Biochemist: What is the target, and how does the starting design sit on it?

The target, a cupin domain-containing protein from Actinomycetota: MSDDNIWTDEWDEGEDWSGGGGNAKRLPYAERLGATVYELGPGNFVPYHFHHASEEMLVVLDGEMTMKTEDGERHVRHGEVVIFPVGPVGAHGFRIEGDGRCRYLMASSWQTPEVAEYPELGQITAQAPTGSQTGDRLWLIYDVPKQDDG

The starting minibinder, 71 residues long: MYRSNDPRLRVFFEKKGGTKNYIEFYVVDEDGSTTLYILFYYDDTVLLVIIFIDKKGNIYVYFYTFPRERR

Here is the predicted structure of the unmutated complex.
């Protein structure tokens, strides 16, 4: 019944472009604010990335996971809140250790169009809604040319 | 100046059934820098994203919004 519930197991269908897996449920997005509930389980991850337009807030609802930031890796667990500013200072990635699970909310200041950088993948993405279709997003993924490492 | 269909660009729709409402193109300069332009077209708005990658790999992103002129 309620798709707007952080505790139910009613997940959106679809694939994500990164292949990291897990489950997601988009809560109703407003013009400048939105949130998505995620659940990651064994083998799931979110690649290390940062946004150029949107700020994000992580709220860990249940369980724990490993979070990577500019400061390195640490565990985040139930009850923790983390703010990710725009730019490299807000870069983050997540992974599940072993048999673990983590359910979390990611709130966003919701900007379109958005650009994200994935430094470990050498990729930039541009994201926009595809017109009036609810839940559809267009992702343009650009592989950044390799520079001379010298 | 060069307009290119850069093969490094891939397109993904999060859900099946999306309608393509954008134009993209690239300019690769003589010094090896690249500028990617993406225009998203909506009923009364155009959103423009400019991604400039300099020859050292530094990345600069610019966002613009302007009204759409109908023909």
């Amino acid at each position: 019944m309620s798709d707007d519930n952080i505790w139910t197991d009613e997940w959106d269908e679809g694939e994500d472009w990164s292949g990291g897996g897990g489950n997601a449920k988009r809560l109703p997005y407003a013009e400048r604010l939105g949130a998505t509930v995620y659940e990651l389980g064994p083998g799931n991850f979110v690649p290390y990335h940062f946004h150029h337009a949107s700020e994000e807030m992580l709220v860990v609802l249940d369980g724990e996971m490993t979070m990577k930031t500019e400061d390195g890796e640490r565990h985040v667990r139930h009850g923790e809140v983390v703010i990710f500013p725009v730019g490299p200072v807000g870069a983050h990635g997540f992974r599940i250790e072993g048999d673990g699970r983590c359910r979390y909310l990611m709130a966003s200041s919701w900007q379109t169009p958005e650009v994200a950088e994935y430094p470990e993948l050498g990729q930039i993405t541009a994201q926009a809604p595809t017109g009036s279709q609810t839940g559809d997003r267009l992702w343009l993924i650009y592989d950044v040319p390799k520079q001379d490492d010298g | 100046m060069y307009r290119s269909n850069d093969p490094r660009l891939r397109v993904f729709f999060e859900k099946k059934g999306g309608t393509k409402n954008y134009i993209e193109f690239y300019v690769v300069d003589e010094d090896g820098s690249t500028t990617l332009y993406i225009l998203f077209y909506y009923d009364d708005t155009v959103l423009l994203v400019i991604i400039f990658i300099d020859k050292k790999g530094n990345i600069y992103v610019y966002f613009y919004t302007f009204p759409r002129e109908r023909r």

Structural biologist: These structures and outcomes are computed, not measured, so real binding may differ. The binder's first strand pairs backbone to backbone with target R137, W139 and I141, and binder R8 extends the pairing to target D143. The rest of the sheet covers a largely hydrophobic target surface including P113, V115, I124, L138, L140 and Y142.

Biochemist: What does F13E do in the first trial?

Structural biologist: Predicted affinity rises, making this the running best. On the first strand, phenylalanine lies against target T130 and L138. Glutamate keeps only L138, and binder R10 loses its salt bridge to target D143, so the contacts don't explain the gain.

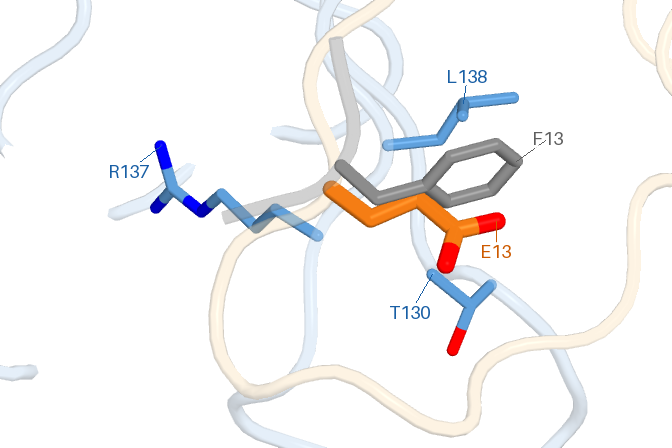
F13E, with the old side chain gray, the new one orange and target T130, R137 and L138 blue. Only one of the repeated predictions is pictured each time, with dashes for its possible hydrogen bonds; some don't hold up in repeat predictions, and the text doesn't count them.

Biochemist: And L47D on top of that?

Structural biologist: It is expected to enhance affinity and is carried forward. Both side chains meet target P113 from the fourth strand, but the binder shifts and its R8 loses the backbone hydrogen bond to target D143. Perhaps the site is exposed enough to suit a charge.

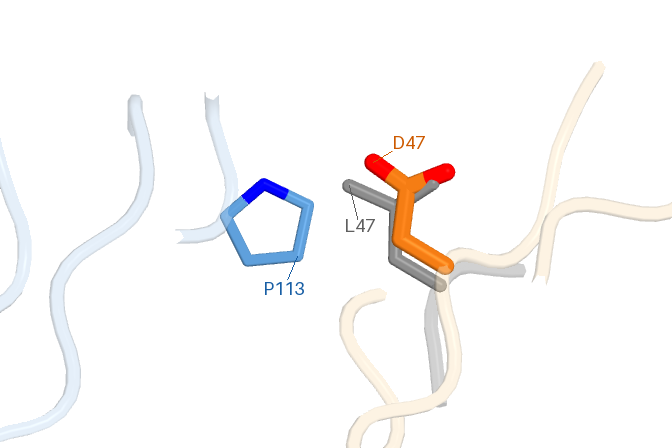
L47D beside target P113.

Biochemist: What about R3E/V11T?

Structural biologist: Predicted affinity holds steady, so neither swap is kept. Binder loop position 3 has no lasting target contact with either charge. Threonine, shaped much like valine, still rests on target L140, though the pose moves.

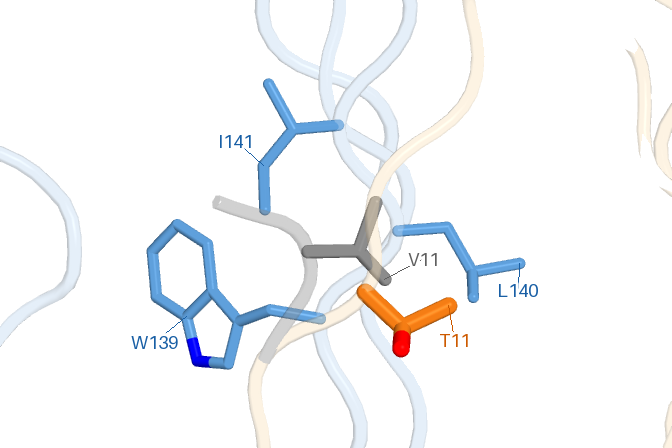
V11T near target W139, L140 and I141.

Biochemist: How does F12H/Y22M fare?

Structural biologist: The predicted effect is neutral, and the running best stands. As the binder resettles, its residue 12 trades target I141 for E15, W17 and W139, bonding to the W139 backbone. Methionine on the second strand keeps target L140 but loses L138. Gains and losses may cancel.

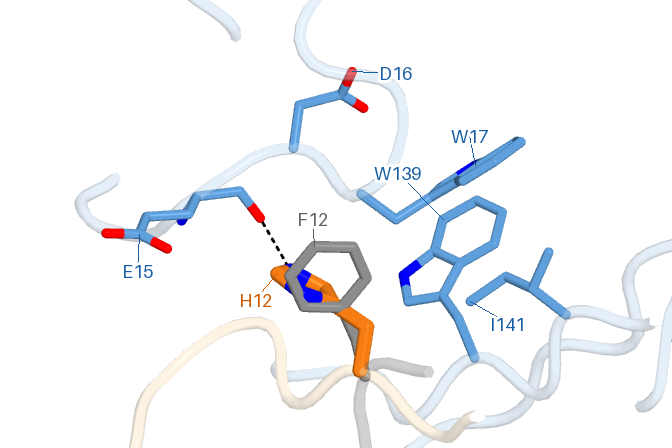
F12H with target E15, W17, W139 and I141.

Biochemist: And Y2F/K15D?

Structural biologist: Predicted binding is about the same, and the pair is dropped. Phenylalanine reaches target Y142, whereas the tyrosine had no regular partner. Binder loop position 15 makes no consistent contact as lysine or aspartate.

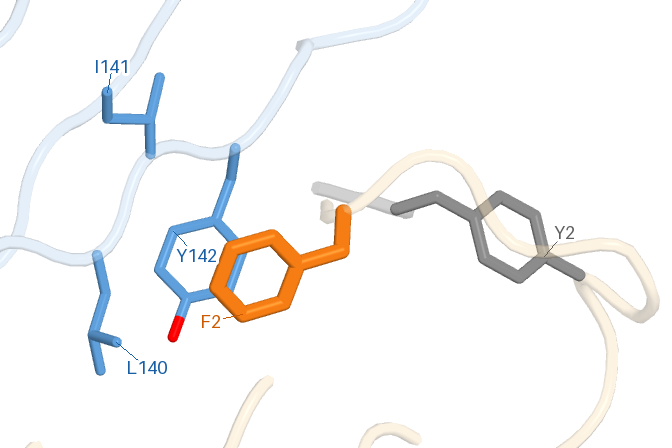
Y2F near target L140, I141 and Y142.

Biochemist: What comes of F12M/E24Q?

Structural biologist: Affinity is expected to stay level, so the running best remains. Methionine takes over phenylalanine's contact with target I141 and adds a backbone hydrogen bond there. Glutamine preserves glutamate's hydrogen bond to target Y142, suggesting that this bond needs no charge.

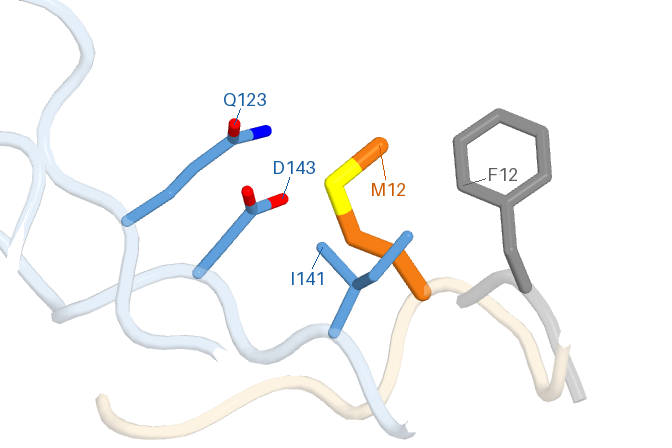
F12M near target Q123, I141 and D143, with the old binder laid onto the new pose.

Biochemist: What happens with Y42F?

Structural biologist: Predicted affinity is essentially unchanged, and tyrosine stays. Removing the hydroxyl costs this loop residue its hydrogen bond to the backbone of target P129, and the G131 contact goes too. The ring still meets P129, so the bond appears dispensable.

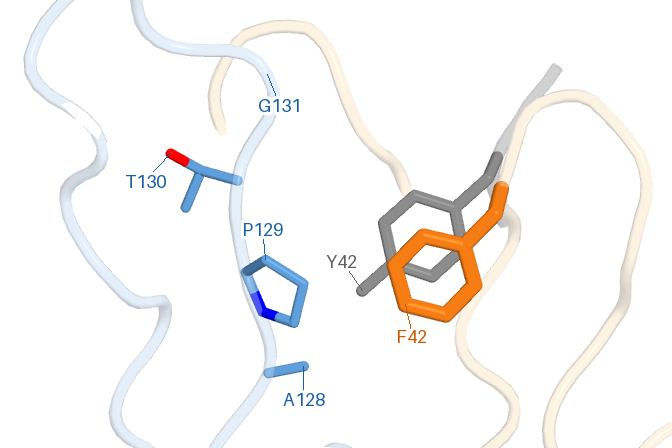
Y42F beside target A128 through G131.

Biochemist: And E24F?

Structural biologist: Its predicted effect is neutral, and it isn't kept. On the second strand, a ring lying against target L140 and Y142 replaces the hydrogen bond to Y142. The pose shifts and binder I38, I59 and F63 give up contacts, possibly offsetting the added hydrophobic burial.

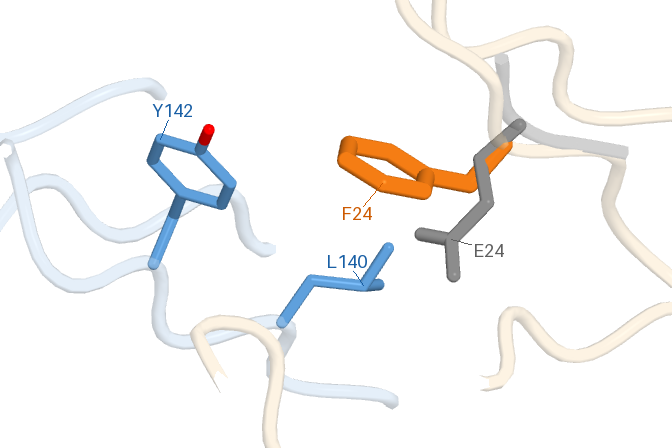
E24F with target L140 and Y142.

Biochemist: What does T19S/F25A do?

Structural biologist: The pair is predicted to strengthen binding and joins the running best. Neither old residue engages the target steadily. Now the loop serine hydrogen-bonds to target D136, and the second-strand alanine grazes L140. The binder moves: its R8 regains hydrogen bonds to target Y142 and the D143 backbone, while its Y22 and E24 lose contacts. Removing a bulky ring may permit this seating, but neither swap can be credited alone.

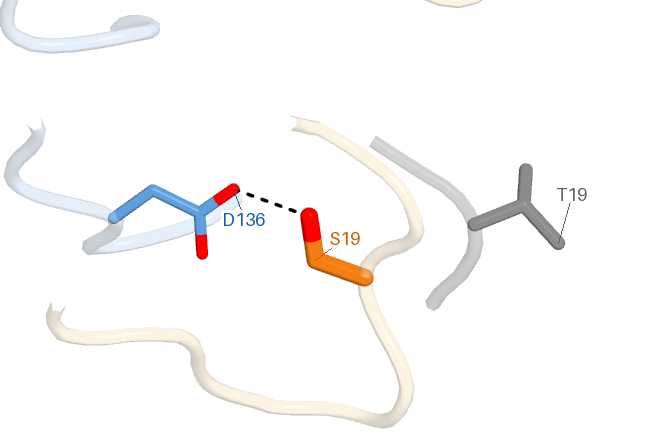
T19S near target D136, with the old binder laid onto the new pose.

Biochemist: How about R10K?

Structural biologist: Predicted affinity falls sharply, so arginine stays. It lies against target I141, pairs with that residue's backbone and forms a salt bridge to D143. Lysine holds none of these in the shifted pose, and binder R8 and L9 lose contacts too. Charge alone seems insufficient, perhaps because lysine lacks arginine's reach and broad hydrogen-bonding group.

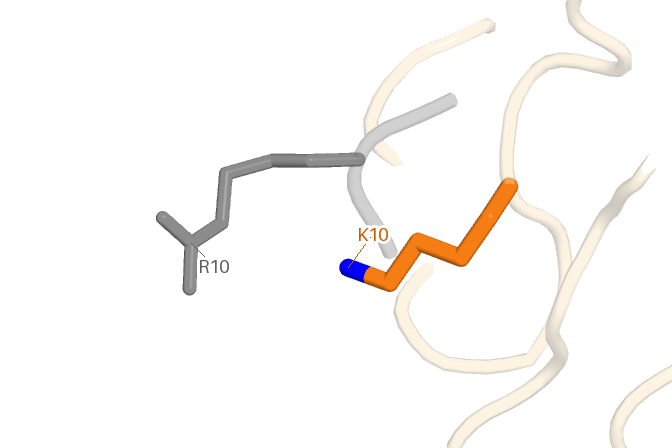
R10K, with the old binder laid onto the new pose and no target residue near enough to draw.

Biochemist: And I38G/F63M?

Structural biologist: This is expected to reduce affinity greatly and is discarded. Binder I38 covers target L140, while F63 spans target A53, P113, E114 and V115. The variant cannot be placed reliably, so its contacts are unknown. Glycine may destabilize the third strand, and methionine may fill the ring's space poorly, but the trial can't separate them.

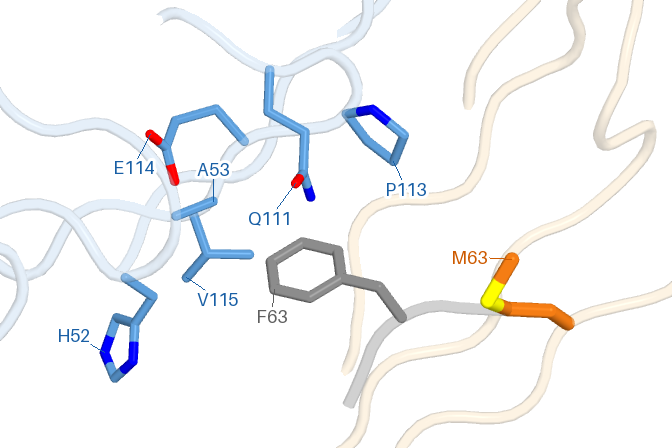
F63M near target A53, P113, E114 and V115, with the variant laid onto the earlier design's pose.

Biochemist: What about E13I/V49W?

Structural biologist: The predicted effect is strongly negative, and neither is retained. Isoleucine loses glutamate's contact with target L138 and only brushes R137. On the fourth strand, valine touches just target P113, while tryptophan also reaches A126, Q127, A128 and L140. Yet the pose changes, and binder I23 and F40 lose contacts. The large ring may wedge the surfaces apart, though either swap could be responsible.

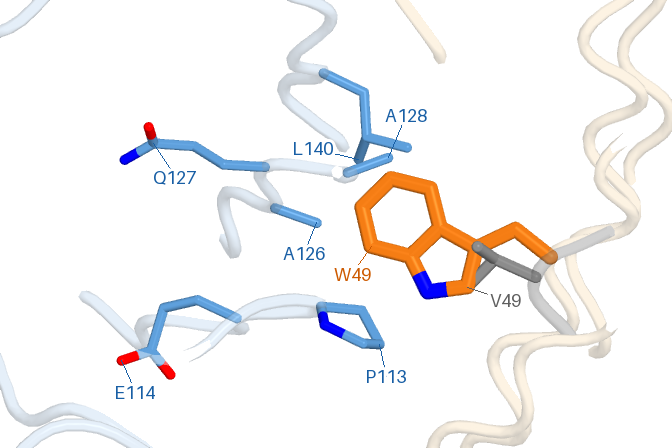
V49W among target P113, A126, Q127, A128 and L140, with the old binder laid onto the new pose.

Biochemist: How does R8M turn out?

Structural biologist: It is predicted to weaken binding markedly and is set aside. This loop arginine lies along target Y142, D143 and P145, hydrogen-bonding to Y142 and the D143 backbone. Methionine merely skims target I141 and D143, and binder S19 and N21 lose their bonds to target D136. Arginine's polar tip may help hold the whole edge in place.

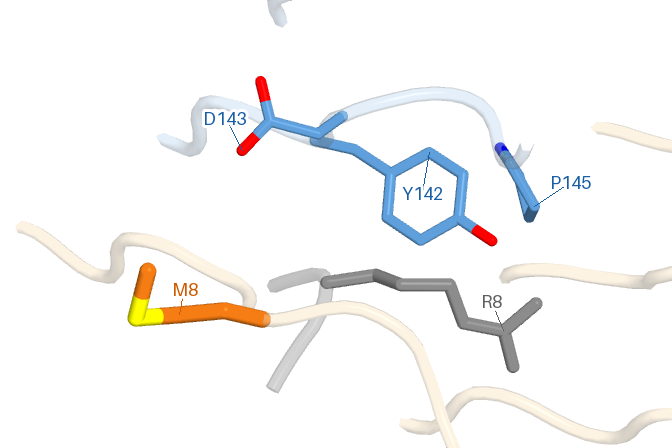
R8M beside target Y142, D143 and P145.

Biochemist: And L9A/E13Y?

Structural biologist: Predicted affinity falls, leaving the running best in place. Leucine on the first strand nestles against target L140 and Y142, whereas alanine hardly reaches I141 and Y142. Tyrosine keeps glutamate's contact with target L138. Lost hydrophobic packing, lost charge or both could be the cause.

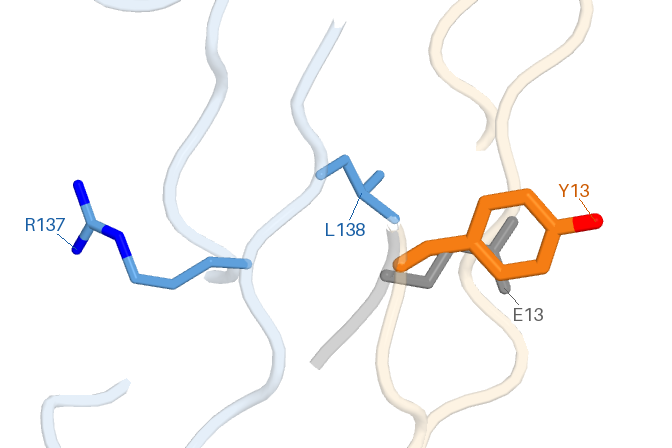
E13Y near target R137 and L138.

Biochemist: What does K55S do?

Structural biologist: No real change in affinity is predicted, so lysine stays. Either residue in this binder loop makes only glancing contact with target Q147, which suggests a peripheral position.

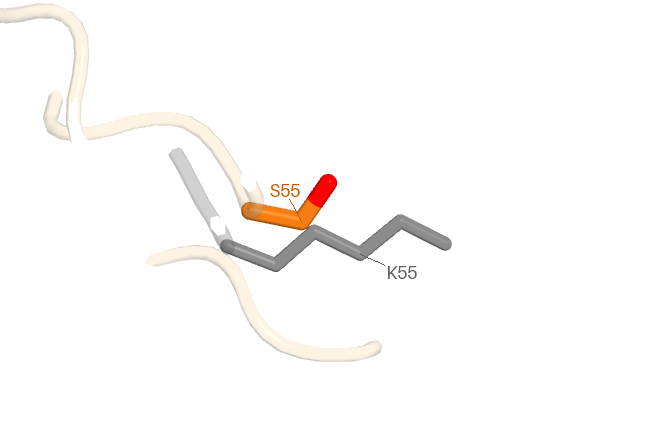
K55S, with no target residue close enough to draw.

Biochemist: And E13L?

Structural biologist: Predicted affinity falls steeply, and glutamate is retained. Both side chains touch target L138, so the contacts offer no explanation. Still, every design with phenylalanine, isoleucine, tyrosine or leucine here trails its glutamate counterpart, although isoleucine and tyrosine come with other swaps. Attraction to nearby target R137 is one possibility, but no salt bridge appears.

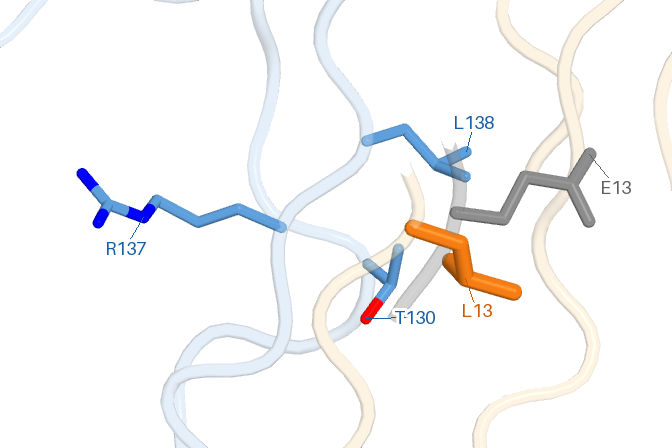
E13L with target T130, R137 and L138.

Biochemist: Which design is best overall?

Structural biologist: The one carrying F13E/T19S/F25A/L47D. Its predicted binding is far stronger than the start's, and its interface is modelled with confidence.

Its sequence: MYRSNDPRLRVFEEKKGGSKNYIEAYVVDEDGSTTLYILFYYDDTVDLVIIFIDKKGNIYVYFYTFPRERR

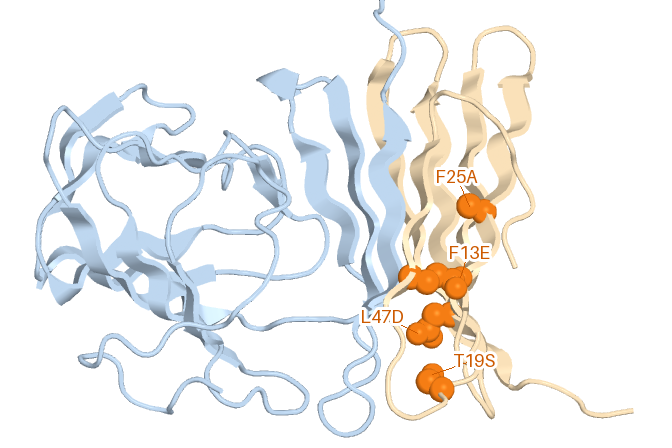
The final complex, with the target pale blue, the binder pale orange and side chains that differ from the start as orange spheres.

Biochemist: So what does this target want from a binder?

Structural biologist: The predictions favor a strand paired along target R137 to D143, with arginines at binder positions 8 and 10, glutamate at 13 and probably leucine at 9. They also favor aspartate at 47, and serine at 19, facing target D136, together with alanine at 25. Across the sheet, binder I38, F40, V49 and F63 supply hydrophobic cover for the target surface around P113, V115, L138 and L140, though none is varied alone.

They argue against methionine at binder position 8, lysine at 10 and hydrophobic residues at 13. From paired swaps only, they also discourage trimming L9 or I38, replacing F63 with methionine and enlarging V49 to tryptophan. Extra contacts at one residue need not raise predicted affinity when others are lost around it.